Scientist: The target is competence protein ComEA from Alphaproteobacteria, possibly just one domain of it: MARATIDLNAATAEELDEIPALRGHGFEIVRTREERGRFTSLRQLDEVPGLAGKTGDLTASLTVDDRSQEPG

The starting design is an 89-residue minibinder: PSVEERKRAVRRAAGAALEYARELVRESEGFPERLRRYYRDALAYIEGYHRKILALLSSPDPDWERVENDLEALLNAAESMGEKVRRAQ

The two are predicted to dock like this:
């Protein structure tokens, strides 16, 4: 049973901060998401200030749903 | 160290980082409005962690693992904020 990983595009800054590699960086992640729209891949975390080269393999902790809810 | 000494140390560190973040917001007042809003929002985020830490410390038997994680988050956030201000000037 896996309860699922944290959704990068829906999580709060505090939820992202529960992941040790991201601790204290959740605000920047959420701000980046708000400014440029949803993340489409985990590699885009390298573009978040303070995270370049620090994230490692987060696929066990994060998921990316790159489909926004488009009407129709 | 005693529980009380640990609580004082955590309060001092969290308070210093919060005050530093408040100084950074003041330094950003010359920035364009979008950047000023960014720094105010970052401060609100840090203030949230500060409140959570103080609430945890109000327990006679604090969850020290949670306290340390939240303090680490607050300190890292304040450091990132400071780096952005220095790079902007």
């Amino acid at each position: 049973m896996a309860r699922a990983t944290i959704d990068l595009n829906a999580a709060t800054a505090e939820e992202l901060d529960e992941i040790p590699a991201l601790r204290g960086h959740g605000f920047e992640i959420v701000r980046t998401r708000e400014e440029r729209g949803r993340f489409t891949s985990l590699r885009q975390l390298d573009e978040v200030p303070g995270l370049a080269g620090k994230t490692g393999d987060l696929t066990a902790s994060l998921t990316v749903d790159d489909r926004s809810q488009e009407p129709g | 160290p005693s529980v009380e000494e640990r609580k004082r140390a955590v309060r001092r560190a969290a308070g210093a980082a919060l005050e530093y973040a408040r100084e950074l917001v003041r330094e950003s007042e010359g920035f364009p409005e979008r950047l000023r809003r960014y720094y105010r929002d970052a401060l609100a985020y840090i203030e949230g962690y500060h409140r959570k830490i103080l609430a945890l410390l109000s327990s006679p038997d604090p969850d020290w693992e949670r306290v340390e994680n939240d303090l680490e988050a607050l300190l890292n956030a304040a450091e990132s904020m400071g780096e952005k201000v220095r790079r902007a000037q």

How does it sit?

Colleague: Every structure and outcome here is a computed prediction, with no assay behind it. The binder uses its second and third helices. On helix 2, Y38, D41, A42 and Y45 gather around the target's F27, while Y45 and Y49 hydrogen-bond to target D17. Y38 also meets target E28 and R31, and D41 forms a salt bridge with that arginine. On helix 3, R66 pairs with target E18, and N69, E72 and N76 engage a target loop containing R23 and G24.

Scientist: The best design so far will be our reference. Does the E72L+A73K candidate lose predicted affinity?

Colleague: Yes, a great deal, and it has no reliable pose. Leucine cannot keep E72's salt bridge to target R23, and lysine puts a long, positive side chain where A73 just grazes R23 and G24. Either swap could be responsible.

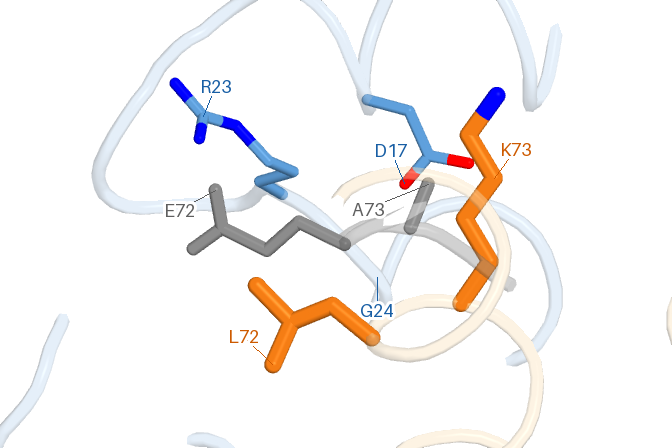
E72L+A73K near target D17, R23 and G24, with old side chains gray, new ones orange and target residues blue. Dashes in these pictures mark polar contacts in a single prediction; some don't hold up in repeat predictions, and the text doesn't count them.

Scientist: How does predicted binding shift, if at all, with S58A+N69I?

Colleague: It shifts upward, and this becomes the reference. Binder position 69 gives up its hydrogen bond to target R23 but still rests against it, and isoleucine may suit the arginine's hydrocarbon stem. Position 58, on helix 2, makes no lasting contact either way, though the two swaps' effects can't be separated.

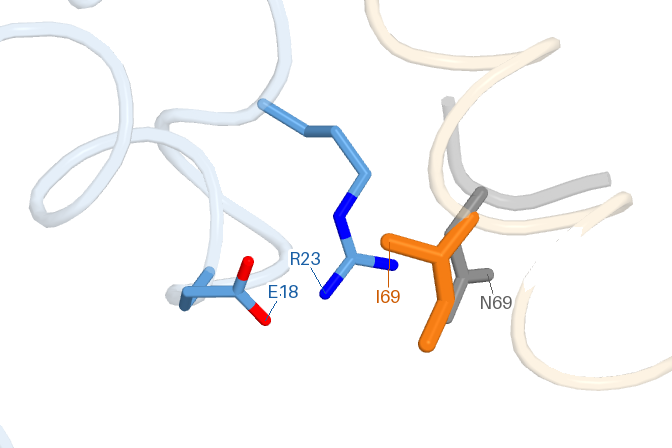
N69I beside target E18 and R23.

Scientist: Claim: Y45W is predicted to bind better than the reference. Agree or disagree?

Colleague: Disagree; it is expected to bind worse. Tryptophan still covers target A13 and F27 but loses the hydroxyl that bonds to D17. Binder Y49's packing against D17 and R66's bridge to E18 go too. New contacts farther along helix 3 apparently don't compensate.

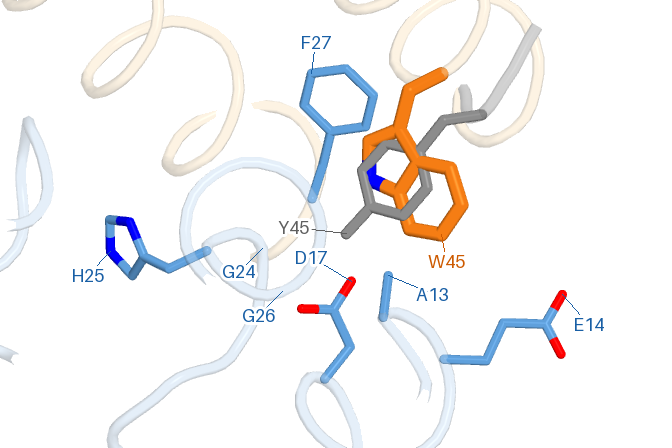
Y45W among target A13, D17 and F27.

Scientist: Is N76D worse at binding than the reference in the model?

Colleague: Yes, far worse. N76 hydrogen-bonds to the backbone of target R23 and lies against G24, and aspartate holds neither contact. The two are similar in size, so the likely problem is trading an amide that can donate a hydrogen bond for a charged group that cannot.

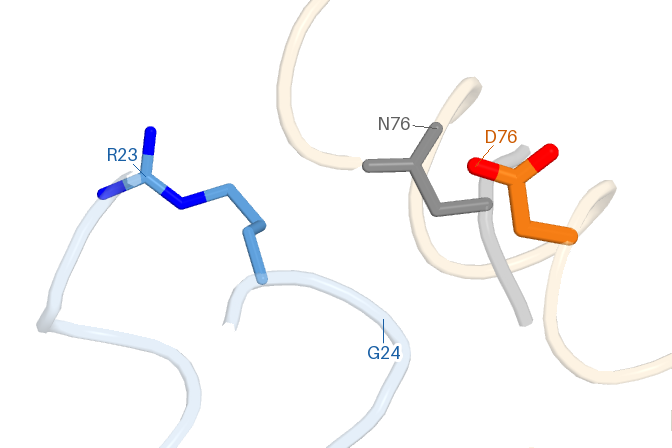
N76D by target R23 and G24.

Scientist: Indicate whether E72A+N76L raises, lowers or preserves predicted binding.

Colleague: It lowers it sharply. Alanine no longer reaches target R23, and leucine lies against G24 and H25 without the backbone bond. Binder S80 gains a hydrogen bond to target E28, while Y49 stops packing against D17. Losing two polar links to the loop may be the cost.

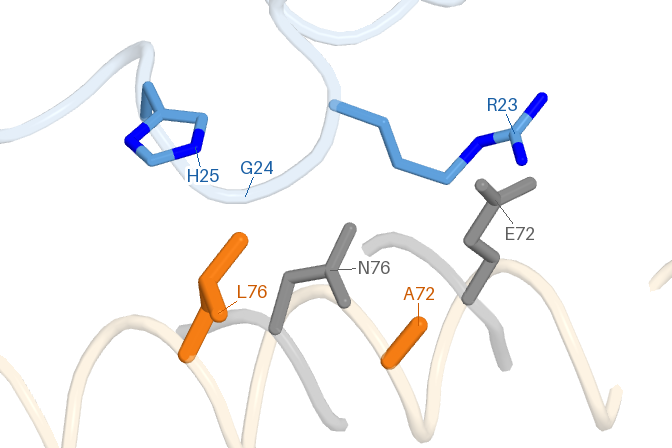
E72A+N76L near target R23, G24 and H25.

Scientist: What's the computed outcome of I69N+A73V?

Colleague: A reduction. Asparagine restores the hydrogen bond to target R23, valine presses on D17 and R23 where alanine only brushed them, and binder Y38 stops packing against target E28. Removing isoleucine, crowding position 73, or both could explain it.

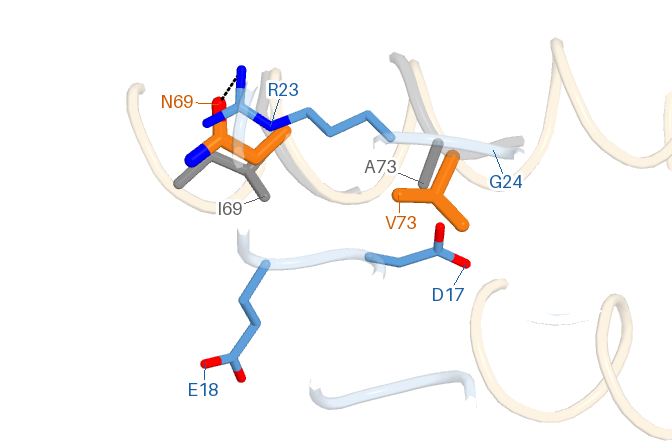
I69N+A73V near target D17, R23 and G24.

Scientist: Does A73L alone lose predicted affinity?

Colleague: Yes, heavily. Leucine contacts target D17, R23 and G24, and helix 3 picks up contacts elsewhere, but binder Y49 loses its hold on D17 and R66 its bridge to E18. I infer that extra bulk here wedges the binder out of position.

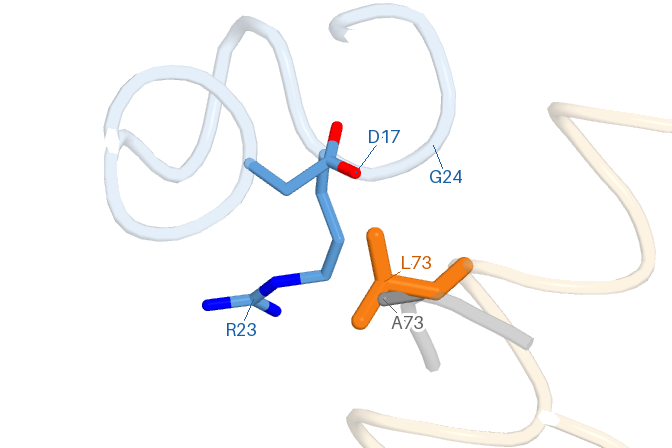
A73L against target D17, R23 and G24.

Scientist: Can you tell me how modelled binding shifts with K52R+I69F?

Colleague: It shifts far downward. On helix 2, K52 only skims target E14, and arginine finds no stable partner. Phenylalanine at 69 extends contact from target R23 to E18 and P20. The ring may be too large, but the contacts don't explain the drop or show which swap causes it.

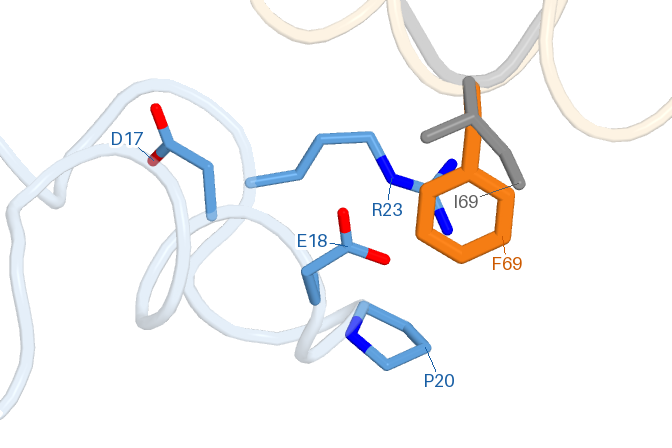
I69F near target E18, P20 and R23.

Scientist: Claim: E72R+N76Q is a better predicted binder than the reference. Agree?

Colleague: Disagree; it comes out far worse, with no trustworthy pose. Arginine replaces the acid paired with target R23, and glutamine lengthens the amide that bonds to R23's backbone. That bond may need asparagine's exact reach, though neither swap is isolated.

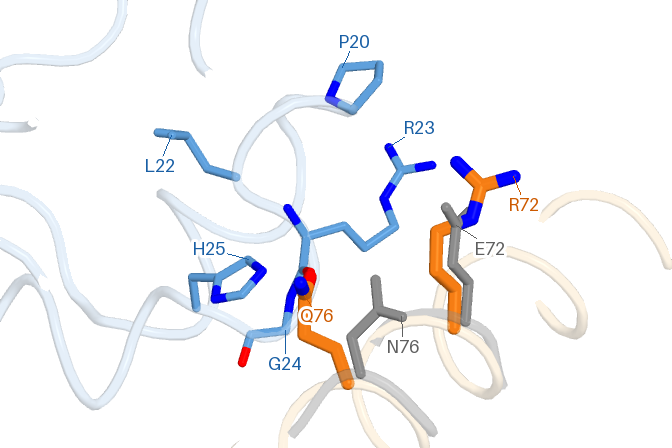
E72R+N76Q laid onto the earlier design's pose, near target R23, G24 and H25.

Scientist: Is R66M expected to bind worse than the reference?

Colleague: Yes, much worse. Methionine is long but uncharged, and the salt bridge to target E18 disappears with no steady contact in its place. Binder A73 settles closer to target R23, but the lost bridge looks like an important anchor.

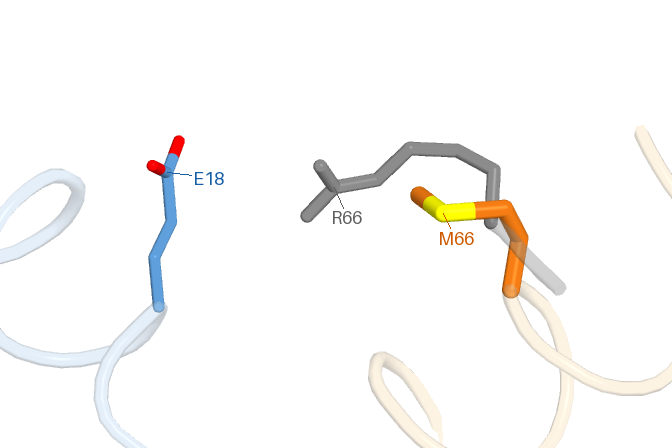
R66M beside target E18.

Scientist: Does Y38E+A73H raise, lower or preserve predicted binding?

Colleague: It lowers it greatly, leaving the pose uncertain. Y38 lies across target F27, E28 and R31 and hydrogen-bonds to E28. Glutamate removes that ring and brings acid near acid, while histidine adds bulk at 73. Both are plausible liabilities.

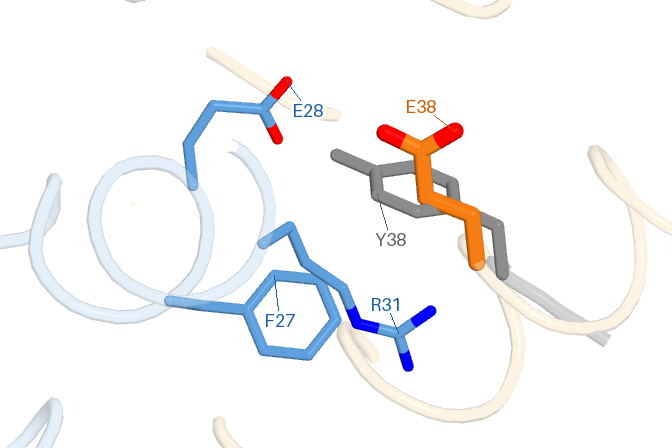
Y38E laid onto the earlier design's pose, near target F27, E28 and R31.

Scientist: What's the predicted outcome of R66K+I69V?

Colleague: A reduction. Valine still touches target R23, with less surface to offer. Lysine keeps the positive charge yet makes no steady bridge to target E18, suggesting that arginine's reach and broad tip matter. The valine may share the blame.

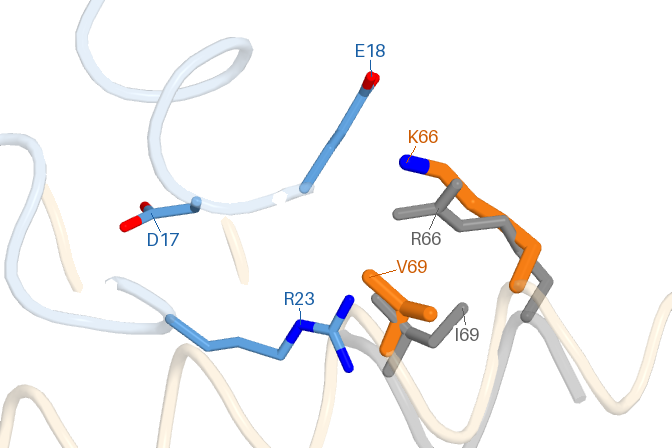
R66K+I69V near target D17, E18 and R23.

Scientist: Does K52H+A73Y lose affinity in the model?

Colleague: Yes, a lot, and no dependable pose emerges. Histidine replaces a lysine that hardly meets target E14, and tyrosine puts a large ring beside D17, R23 and G24. Crowding at 73 would fit the leucine result, although this pair can't establish it.

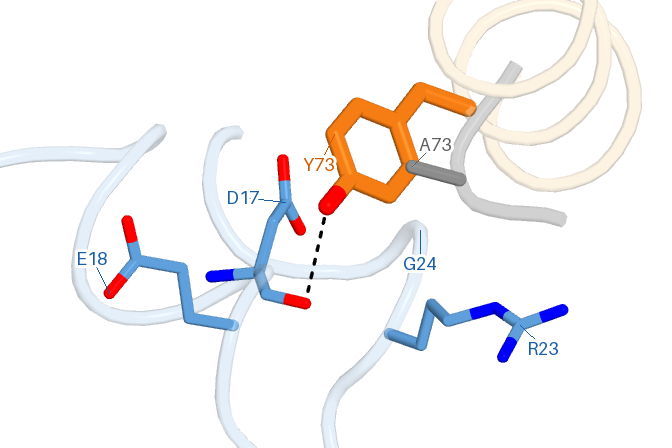
A73Y near target D17, R23 and G24.

Scientist: How does predicted binding shift, if at all, with A42F?

Colleague: It shifts upward, making this the new reference. Alanine touches only target F27, while phenylalanine reaches E28 as well, probably filling spare room with nonpolar surface. Binder Y38 gives up its contacts with E28, but S80 now hydrogen-bonds to it, and Y45 gains a bond to the backbone of target G26.

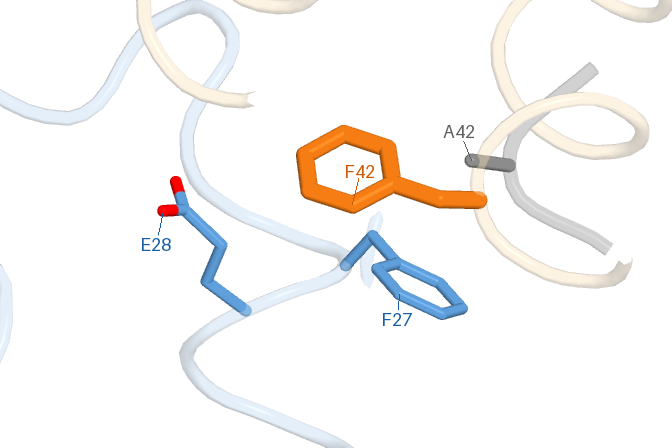
A42F against target F27 and E28.

Scientist: Claim: D41L+E72D is predicted to beat the reference. Agree or disagree?

Colleague: Disagree; it's about equal, so the reference stays. The new residues still contact target F27 and R23 respectively, but the salt bridges to R31 and R23 both vanish, and binder R37 now sits near the like-charged R31. Those bridges seem dispensable, unless leucine's packing offsets their loss.

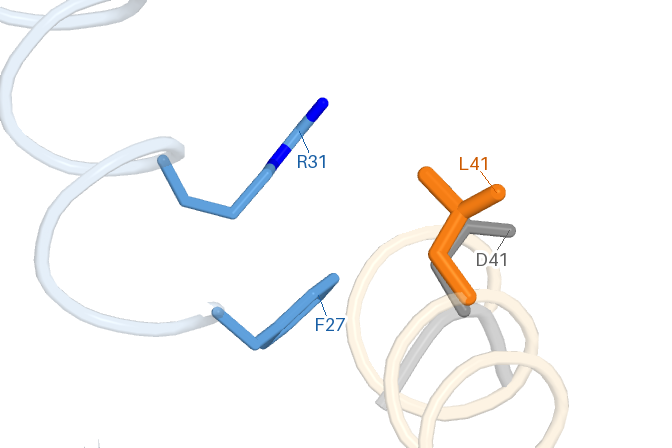
D41L near target F27 and R31.

Scientist: Is G48S a worse predicted binder than the reference?

Colleague: No, they're comparable. This helix 2 position has no lasting target contact as glycine or serine, so the added hydroxyl seems to have nothing to engage. We keep glycine.

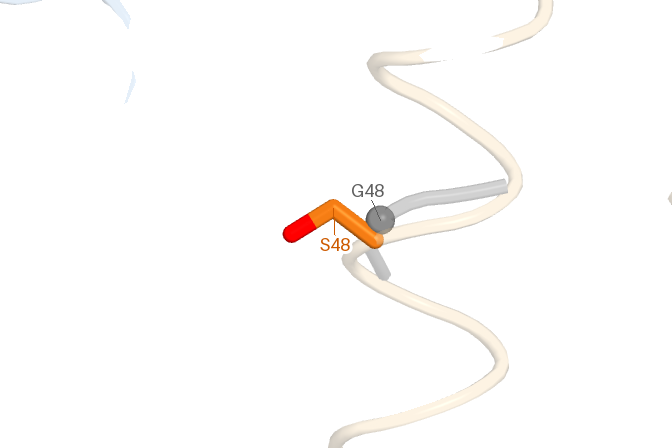
G48S, with no target residue close enough to draw.

Scientist: Indicate whether R87N raises, lowers or preserves computed binding.

Colleague: It preserves it. R87, near the end of helix 3, only brushes target P49, and the shorter asparagine lets that contact go at no apparent cost. The reference is unchanged.

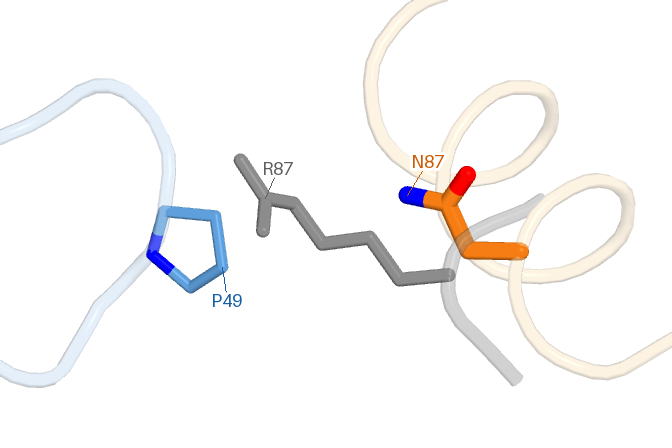
R87N near target P49.

Scientist: What's the modelled outcome of R87M?

Colleague: No meaningful shift, so arginine stays. Methionine could in principle pack against a proline, but it makes no steady contact with target P49. This position looks peripheral.

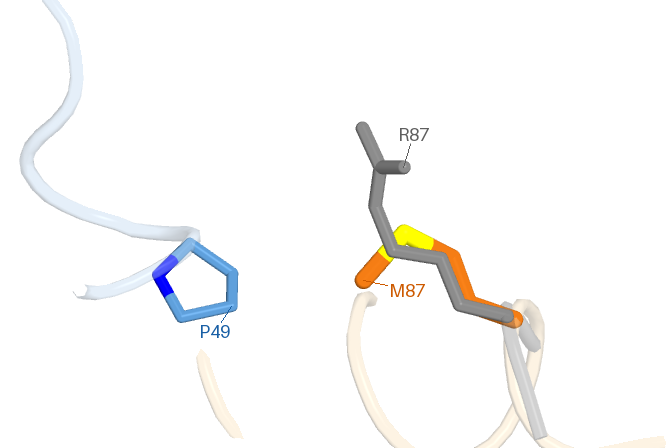
R87M near target P49.

Scientist: Does F42M+E72K lose predicted affinity?

Colleague: No, it is preserved, and the reference stands. Methionine covers target F27 and E28 as phenylalanine does, so an aromatic ring seems optional. Lysine loses the salt bridge but still lies along target R23 despite the like charge, suggesting that contact matters more than charge at 72.

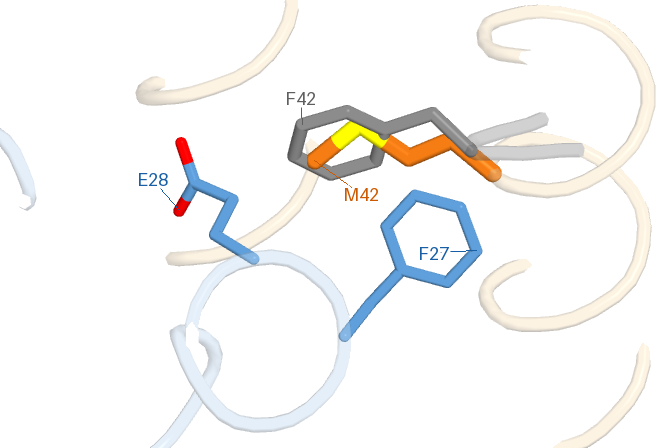
F42M against target F27 and E28.

Scientist: Which design comes out best overall?

Colleague: The one carrying A42F+S58A+N69I, predicted to bind far better than the start: PSVEERKRAVRRAAGAALEYARELVRESEGFPERLRRYYRDFLAYIEGYHRKILALLASPDPDWERVEIDLEALLNAAESMGEKVRRAQ

Its modelled interface is confident. It also shows binder R34 paired with target E35, A77 against target G24, and Y45 bonding to the backbone of both G24 and G26.

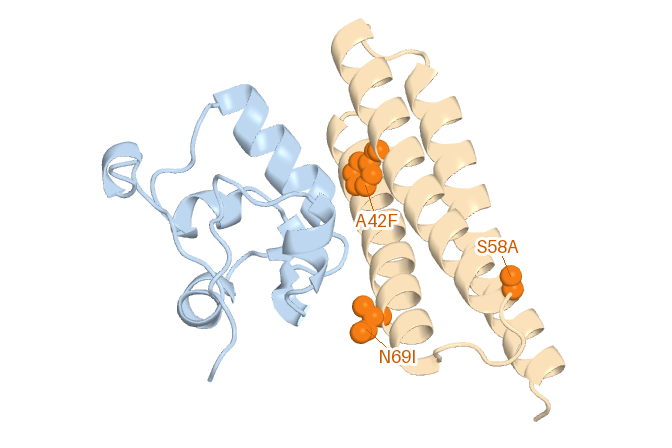
The final complex, with the target pale blue, the binder pale orange and side chains that differ from the start as orange spheres.

Scientist: So what does this target want from a binder?

Colleague: The predictions favor nonpolar cover around target F27, with phenylalanine or methionine at binder position 42 and Y38 alongside. They favor tyrosines at 45 and 49 bonding to target D17, arginine at 66 pairing with E18, and asparagine at 76 bonding to the backbone of R23. Isoleucine at 69 appears to suit R23's side chain, though that evidence comes from paired swaps. Positions 41 and 72 seem able to give up their salt bridges while staying in contact, and 48 and 87 are indifferent to the swaps tried.

The predictions argue against tryptophan at 45, losing the arginine at 66 or the asparagine at 76, and anything larger than alanine at 73. Added bulk is favored beside target F27, where there seems to be room, and disfavored where position 73 faces D17 and the loop.